# Side-chain requirements of a minibinder against VirG

The starting design is a 76-residue helical minibinder directed at the regulatory protein VirG from Alphaproteobacteria. All structures and outcomes here are computed rather than measured, so any effect on binding may be mistaken.

Target sequence: MPDPATNAPEHILVIDDDRDIREDLRAYLTENGYRVSTAENAPAARRGIHSEEPDLILLDVMMPGEDGISLCRSIVRLTSIPIVFISARTDEIDRIVGLEVGADDYVCKPFNPRELLARVRSVLRRSNGNNREMTPEKTRYFEFDRWTLDTAKRCLTRDDGVIVSLSSGEFQLLMIFIARPQIVMSRERIVELSHAEGADVFDRSVDSQVSRFRKKIERDPKNPDIIQTVWGGGYVFAADVKKL

Starting binder: SKEMREASERALDYVYNLQKQLDRMEAEDPNAKNDPRYIAIDDRADEVVEAYHRVRAAHESGSGSYSIADFYKHLQ

Predicted structure:
């Protein structure tokens, strides 16, 4: 759903080498109120990402001569633009989920257009910070450990000035944790809380999502201090949280 | 700004090429993440991301404390 408070439609970049897929998605998404750009390969995608500044990327896993997984990982490292993978095979999706790629959702070809649209809307809603049930307060900045979270920009700034962008899934996971510091949450509880936001924001495993997030925030992800595993209980956000 | 967009594109190109190396190493060796070469490439990718966000923050604030030229030197 485009933001009704603006006259500019939300922008989706479609990256797929198949011309028919690109044009079908352009037509469908445009009909449903989005501005759409397309890219047939990774160089065109990289130009499109920065010249067009998309709000969401639909990315084909299987592009000839390109590595869609590596492209996704690089975008996740550098930006906070949410990514939905498009894959021809379900076994590719299961493998991608297990690789800690950082994508926000996945769709299998041939896809149901209504399902695709629903997933795009869900991911965009989460990206725009429409999670009213997780944080009833309108606090923009939170501090924990050595980090300051900017909820508007969805980035973390370390106490030495290092800035880290968060994917939509990483941001939502962090918001779940910082709303409930020092409270042990089971994997099932974390999934329930993500669903309360009206979205399937996590990929297939909370463990995989936590692992990716630890790589960004922990001094040593193999010996985490901030997000700790509680054997038999799930996870706990062990740092104190200060609202600014 | 056109200069900031060009810096962004170069940052993404740089990180993408490093990420391809990391992913290829993982595909070839299940113990790749413990390889000193892997760790160095991964650290380098993080350094480039950090430098990019630093120049972007400086550009957005207008401070000039870290320039696009400084960022490009970092890519070498």

The binder presents its first two helices to a largely helical face of VirG. On helix 1, Leu12 lies among the target's Arg46, His50, Ser74, Ile75 and Leu78, while Tyr16, Gln19 and Asp23 reach target residues from Glu66 to Arg77. Helix 2 sets Asp42 and Asp46 against the target's Arg77, and Val49 and Tyr52 against its Leu78. Each candidate is made from, and compared with, the best design so far, called the incumbent.

1. R5Q scores level with the starting design, which remains the incumbent. Near the beginning of helix 1, the binder's Arg5 only grazes the target's His50, Ser51 and Glu53. Glutamine settles more closely against His50 and Ser51, but this brings no evident advantage.

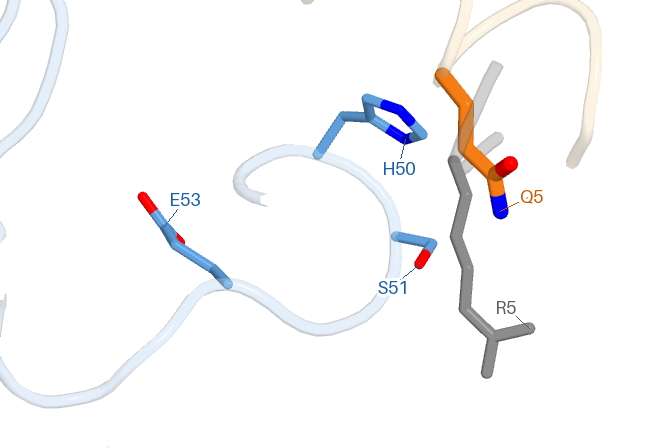
R5Q beside target His50, Ser51 and Glu53, with the old side chain gray, the new one orange and target residues blue, as in all close-ups. These views use one predicted model apiece and draw its polar contacts as dashes; the text follows the consensus of the predictions, so the two can differ.

2. With D23R, the candidate scores far below the incumbent. The binder's Asp23, on helix 1, hydrogen-bonds to the target's Ser70 and forms a salt bridge with its Arg73, despite the nearby negative charge of Asp67. The variant cannot be placed reliably, plausibly because a long, positive side chain now faces Arg73.

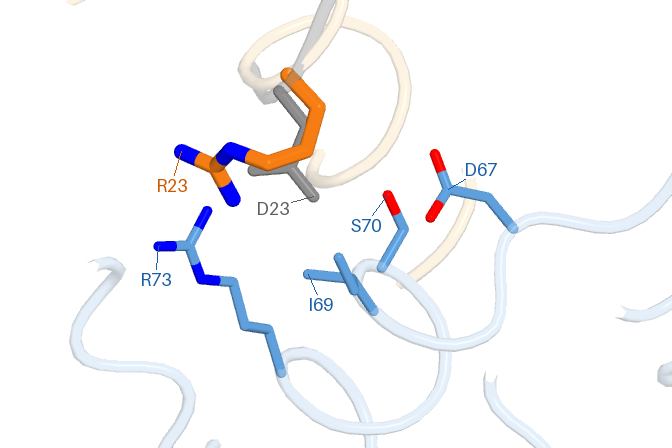
D23R, laid onto the earlier pose, near target Asp67, Ile69, Ser70 and Arg73.

3. D42E also falls far below the incumbent. The binder's Asp42 holds the target's Arg77 through a salt bridge and a backbone hydrogen bond, and with glutamate no dependable binding arrangement emerges. Since the charge is preserved, the extra methylene may put the carboxylate in the wrong place.

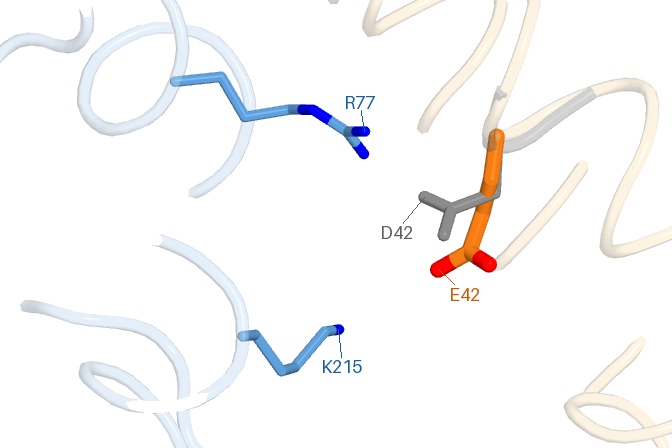
D42E, laid onto the earlier pose, with target Arg77 and Lys215.

4. Q19H yields a score far below the incumbent's. The binder's Gln19 runs along the target's Ser70 and Arg73 and hydrogen-bonds to Arg77. The variant's position is uncertain, but a rigid imidazole may be unable to reproduce the reach of the flexible amide.

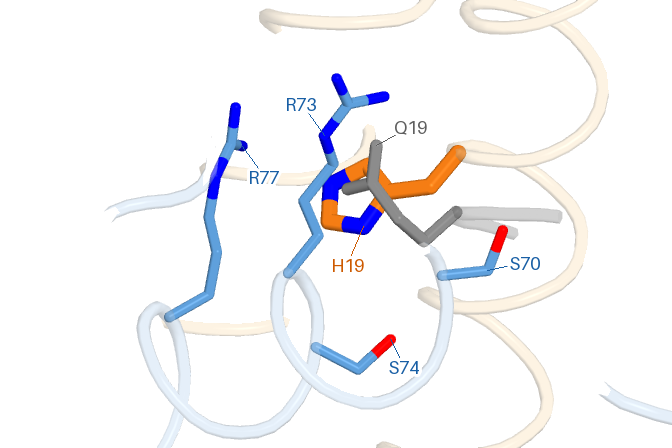
Q19H among target Ser70, Arg73, Ser74 and Arg77.

5. Together, E9Y, L12M and V49Y score far below the incumbent. They replace the binder's Glu9, beside target Arg47 and His50, its central Leu12, and its Val49, against target Arg77 and Leu78. No convincing complex results. Added bulk could crowd the interface, although no single substitution can be blamed.

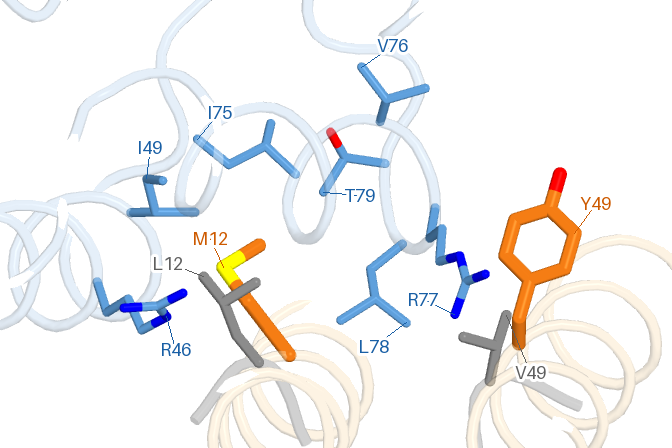
L12M and V49Y with target residues including Arg46, Ile75, Arg77 and Leu78.

6. Y16V leaves the candidate far below the incumbent. The binder's Tyr16 rests against the target's Arg46, Ser70 and Leu71 and hydrogen-bonds to Glu66. Valine offers neither the broad ring nor the hydroxyl, which may be why the variant finds no trustworthy placement.

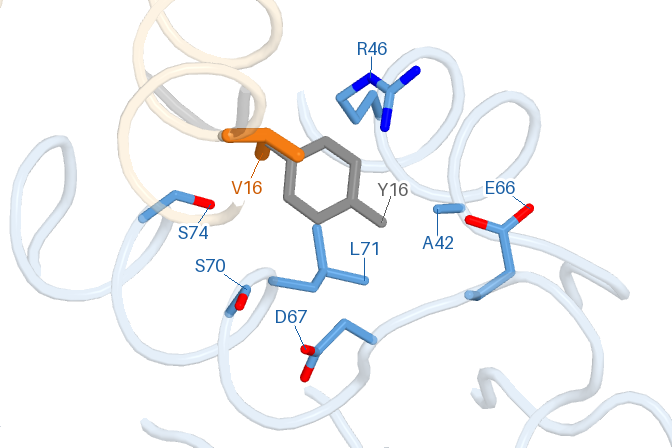
Y16V, laid onto the earlier pose, near target Arg46, Glu66, Ser70 and Leu71.

7. The pair R5Q and D13E scores above the incumbent and replaces it. Gln5 again meets the target's His50 and Ser51, and Glu13, on helix 1, retains the salt bridge to target Arg46. The binder's Tyr16 leaves Arg46 and gains a hydrogen bond to the backbone of target Asp67, a residue that binder Lys20 now also contacts. Because R5Q alone changed little, the gain probably comes from the longer acid, alone or in combination with Gln5.

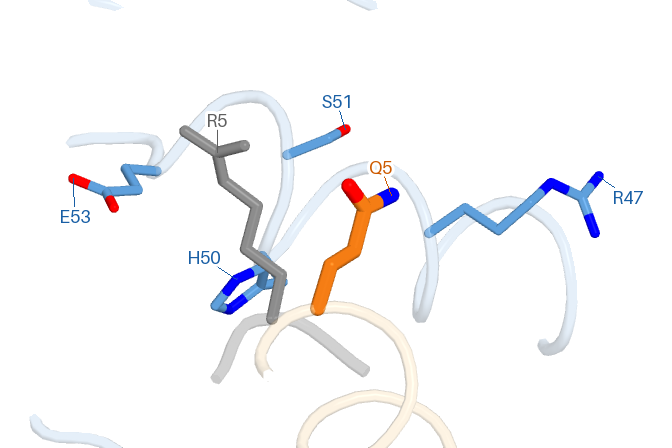
R5Q with target Arg47, His50, Ser51 and Glu53.

8. Combining K20P and L22T gives a score far below the new incumbent's. The binder's Lys20 lay against target Asp67 and Ser70, and its Leu22 brushed Arg77; neither replacement keeps a lasting contact. Binder Tyr16 also loses its hydrogen bonds to Glu66 and Asp67. Proline may distort helix 1, though its effect is not separated from the threonine's.

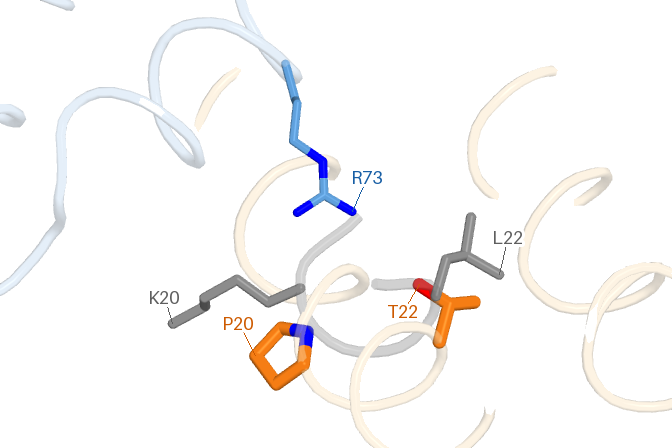
K20P and L22T near target Arg73, with the old binder laid onto the new pose.

9. Y52N scores about even with the incumbent and is not retained. Asparagine on helix 2 still touches the target's Leu78, as tyrosine did, suggesting that this contact does not require an aromatic ring.

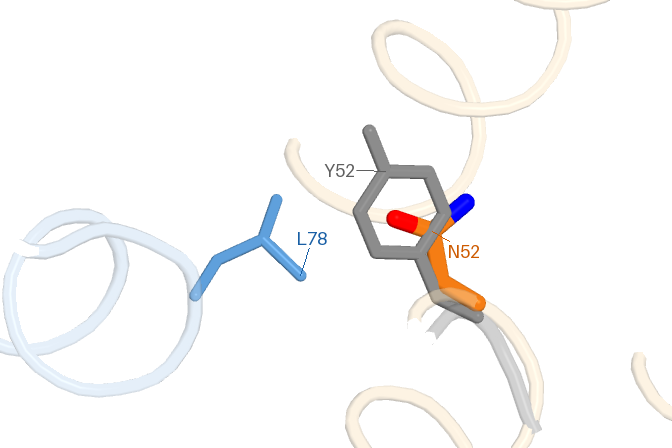
Y52N beside target Leu78, with the old binder laid onto the new pose.

10. The candidate carrying L12W and Q19E scores far below the incumbent. Tryptophan keeps leucine's target neighbours and adds His50 and Thr79, while glutamate turns the hydrogen bond with target Arg77 into a salt bridge. However, binder Tyr16 loses its bond to Glu66, and binder Glu9 leaves Arg47. The large indole may displace helix 1, but either substitution could be responsible.

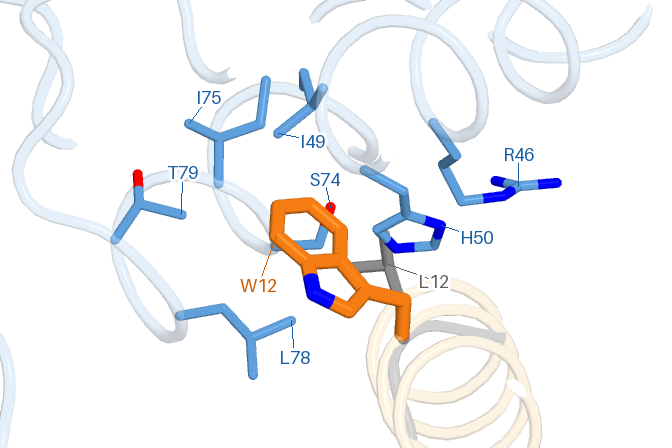
L12W among target residues including Arg46, His50, Ile75 and Leu78, with the old binder laid onto the new pose.

11. S1T with Q19S scores below the incumbent. At the binder's N terminus, either residue merely skims the target's His50. Ser19 stays against target Ser70 and Arg73 but loses the hydrogen bond to Arg77, making the shortened side chain the likelier, though unproven, cause.

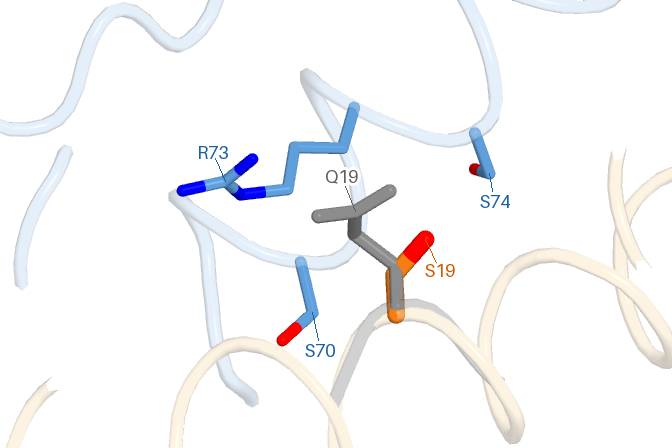
Q19S with target Ser70, Arg73 and Ser74, with the old binder laid onto the new pose.

12. E13M drops the score far below that of the incumbent. Methionine still lies along the target's Arg46 but cannot form the salt bridge made by either aspartate or glutamate. Charge therefore appears to matter more here than simple contact.

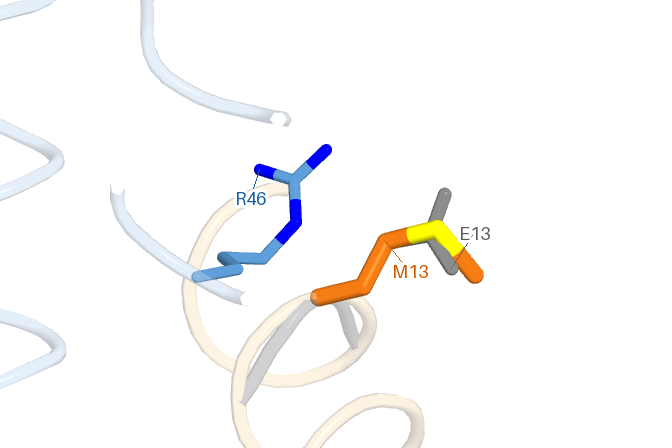
E13M against target Arg46, with the old binder laid onto the new pose.

13. S8A, Y16W and E26P, all on helix 1, jointly score far below the incumbent. Previously, Ser8 touched the target's His50, Tyr16 hydrogen-bonded to Glu66 and Asp67, and Glu26 just reached Arg73. The variant has no well-defined position on VirG. Losing the tyrosine hydroxyl and placing proline in a helix are both plausible causes.

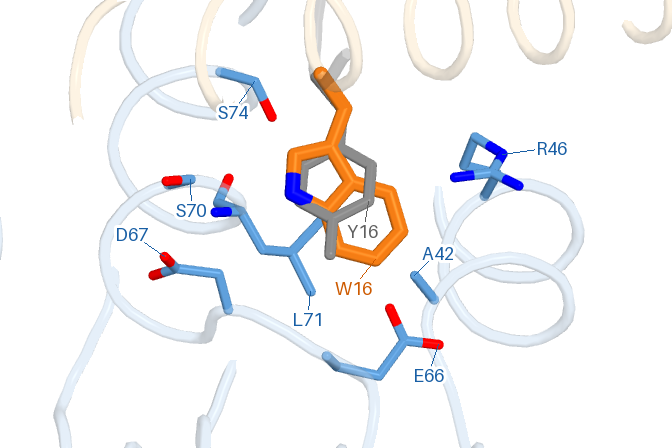
Y16W, laid onto the earlier pose, near target Glu66, Asp67, Ser70 and Leu71.

14. D23I scores on a par with the incumbent, which stays in place. Isoleucine gives up the bonds to target Ser70 and Arg73 and instead nestles against them and Ile69; binder Gln19 also loses its bond to Arg77. New packing and relief from repulsion by target Asp67 may offset these losses. Position 23 thus tolerates a neutral residue, although it did not tolerate arginine.

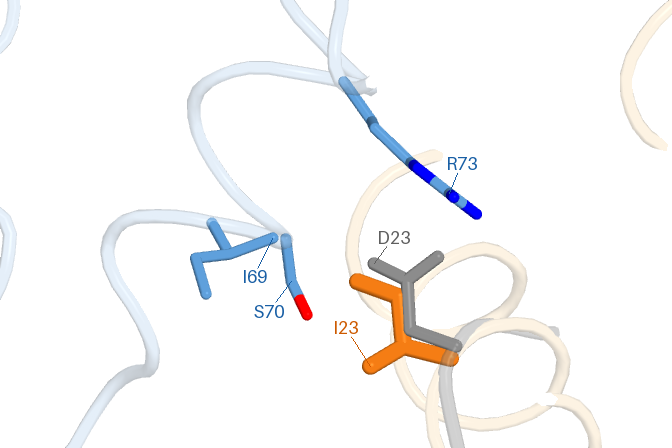
D23I with target Ile69, Ser70 and Arg73, with the old binder laid onto the new pose.

15. D35N, I68P and K73R together score above the incumbent and are all carried forward. The binder's position 35 lies in a loop and its positions 68 and 73 in helix 3, none in sustained contact with VirG before or after. The contacts do not explain the gain.

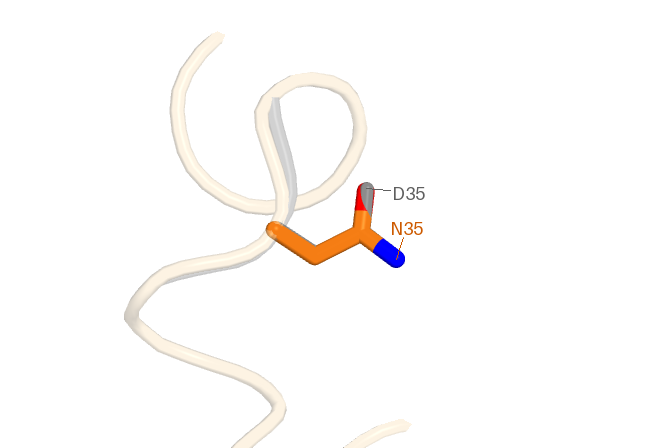
D35N, with the old binder laid onto the new pose and no target residue close enough to draw.

16. With E9N, Y16W and K20R, the score lands far below the incumbent's. The binder adopts a different pose. Position 9 loses the target's Arg46 and Arg47, Trp16 abandons the Glu66 region for Asp24, Leu25, Tyr28 and Pro113, and Arg20 leaves Asp67 and Ser70 to graze Asp24. Losing Tyr16 may release the original site, though the other substitutions could contribute.

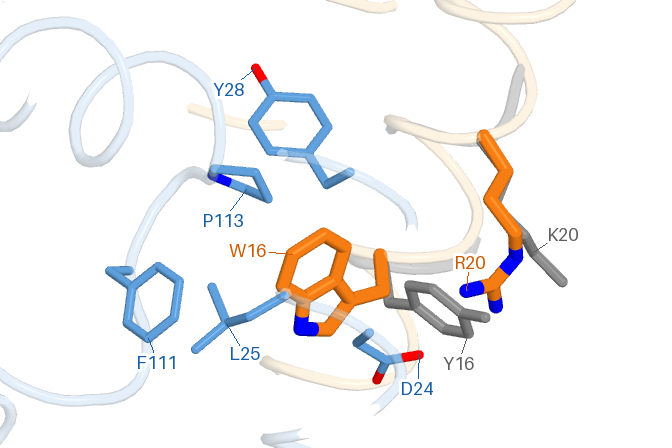
Y16W and K20R near target Asp24, Leu25, Tyr28 and Pro113, with the old binder laid onto the new pose.

17. S8G scores above the incumbent and takes its place. Where serine lay against the target's His50, glycine makes a backbone hydrogen bond to it. Binder Leu12 trades target Ile49 for His50 and Ser74, and binder Gln5 regains Ser51. Removing the side chain may let helix 1 sit closer, outweighing glycine's usual cost to helix stability.

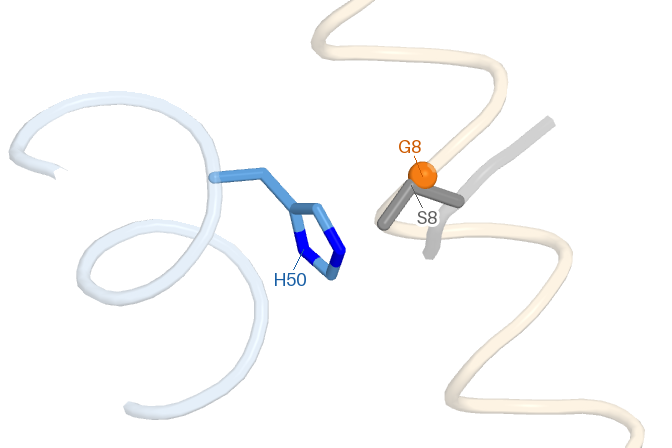
S8G beside target His50.

This last candidate is the best overall. It carries R5Q, S8G, D13E, D35N, I68P and K73R, scores far above the starting design, and has a confidently predicted interface.

Final binder: SKEMQEAGERALEYVYNLQKQLDRMEAEDPNAKNNPRYIAIDDRADEVVEAYHRVRAAHESGSGSYSPADFYRHLQ

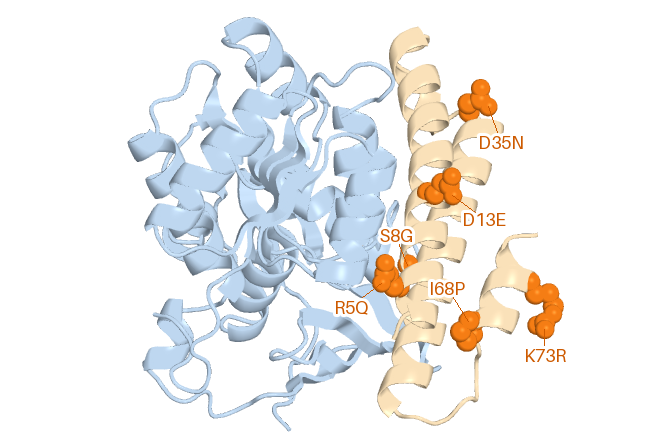
The final complex, with the target pale blue, the binder pale orange and side chains that differ from the start as orange spheres.

Against VirG, the predictions favor a binder that pairs a compact hydrophobic centre with polar partners for the target's arginines. On helix 1, they favor glycine at position 8 against target His50, an acid at 13 for Arg46, tyrosine at 16 for Glu66 and the Asp67 backbone, and glutamine at 19 for Arg77. Leu12 occupies the centre beside target Ile75 and Leu78, although its replacements were tested only in combination. On helix 2, the short acid Asp42 is preferred opposite Arg77, accompanied by Asp46 and Val49.

Positions 5 and 52 appear more permissive, and position 23 accepts aspartate or isoleucine. The predictions disfavor arginine at 23, loss of the charge at 13, a longer acid at 42, valine at 16 and histidine at 19. With less certainty, they also weigh against tryptophan at 12 or 16 and proline within helix 1.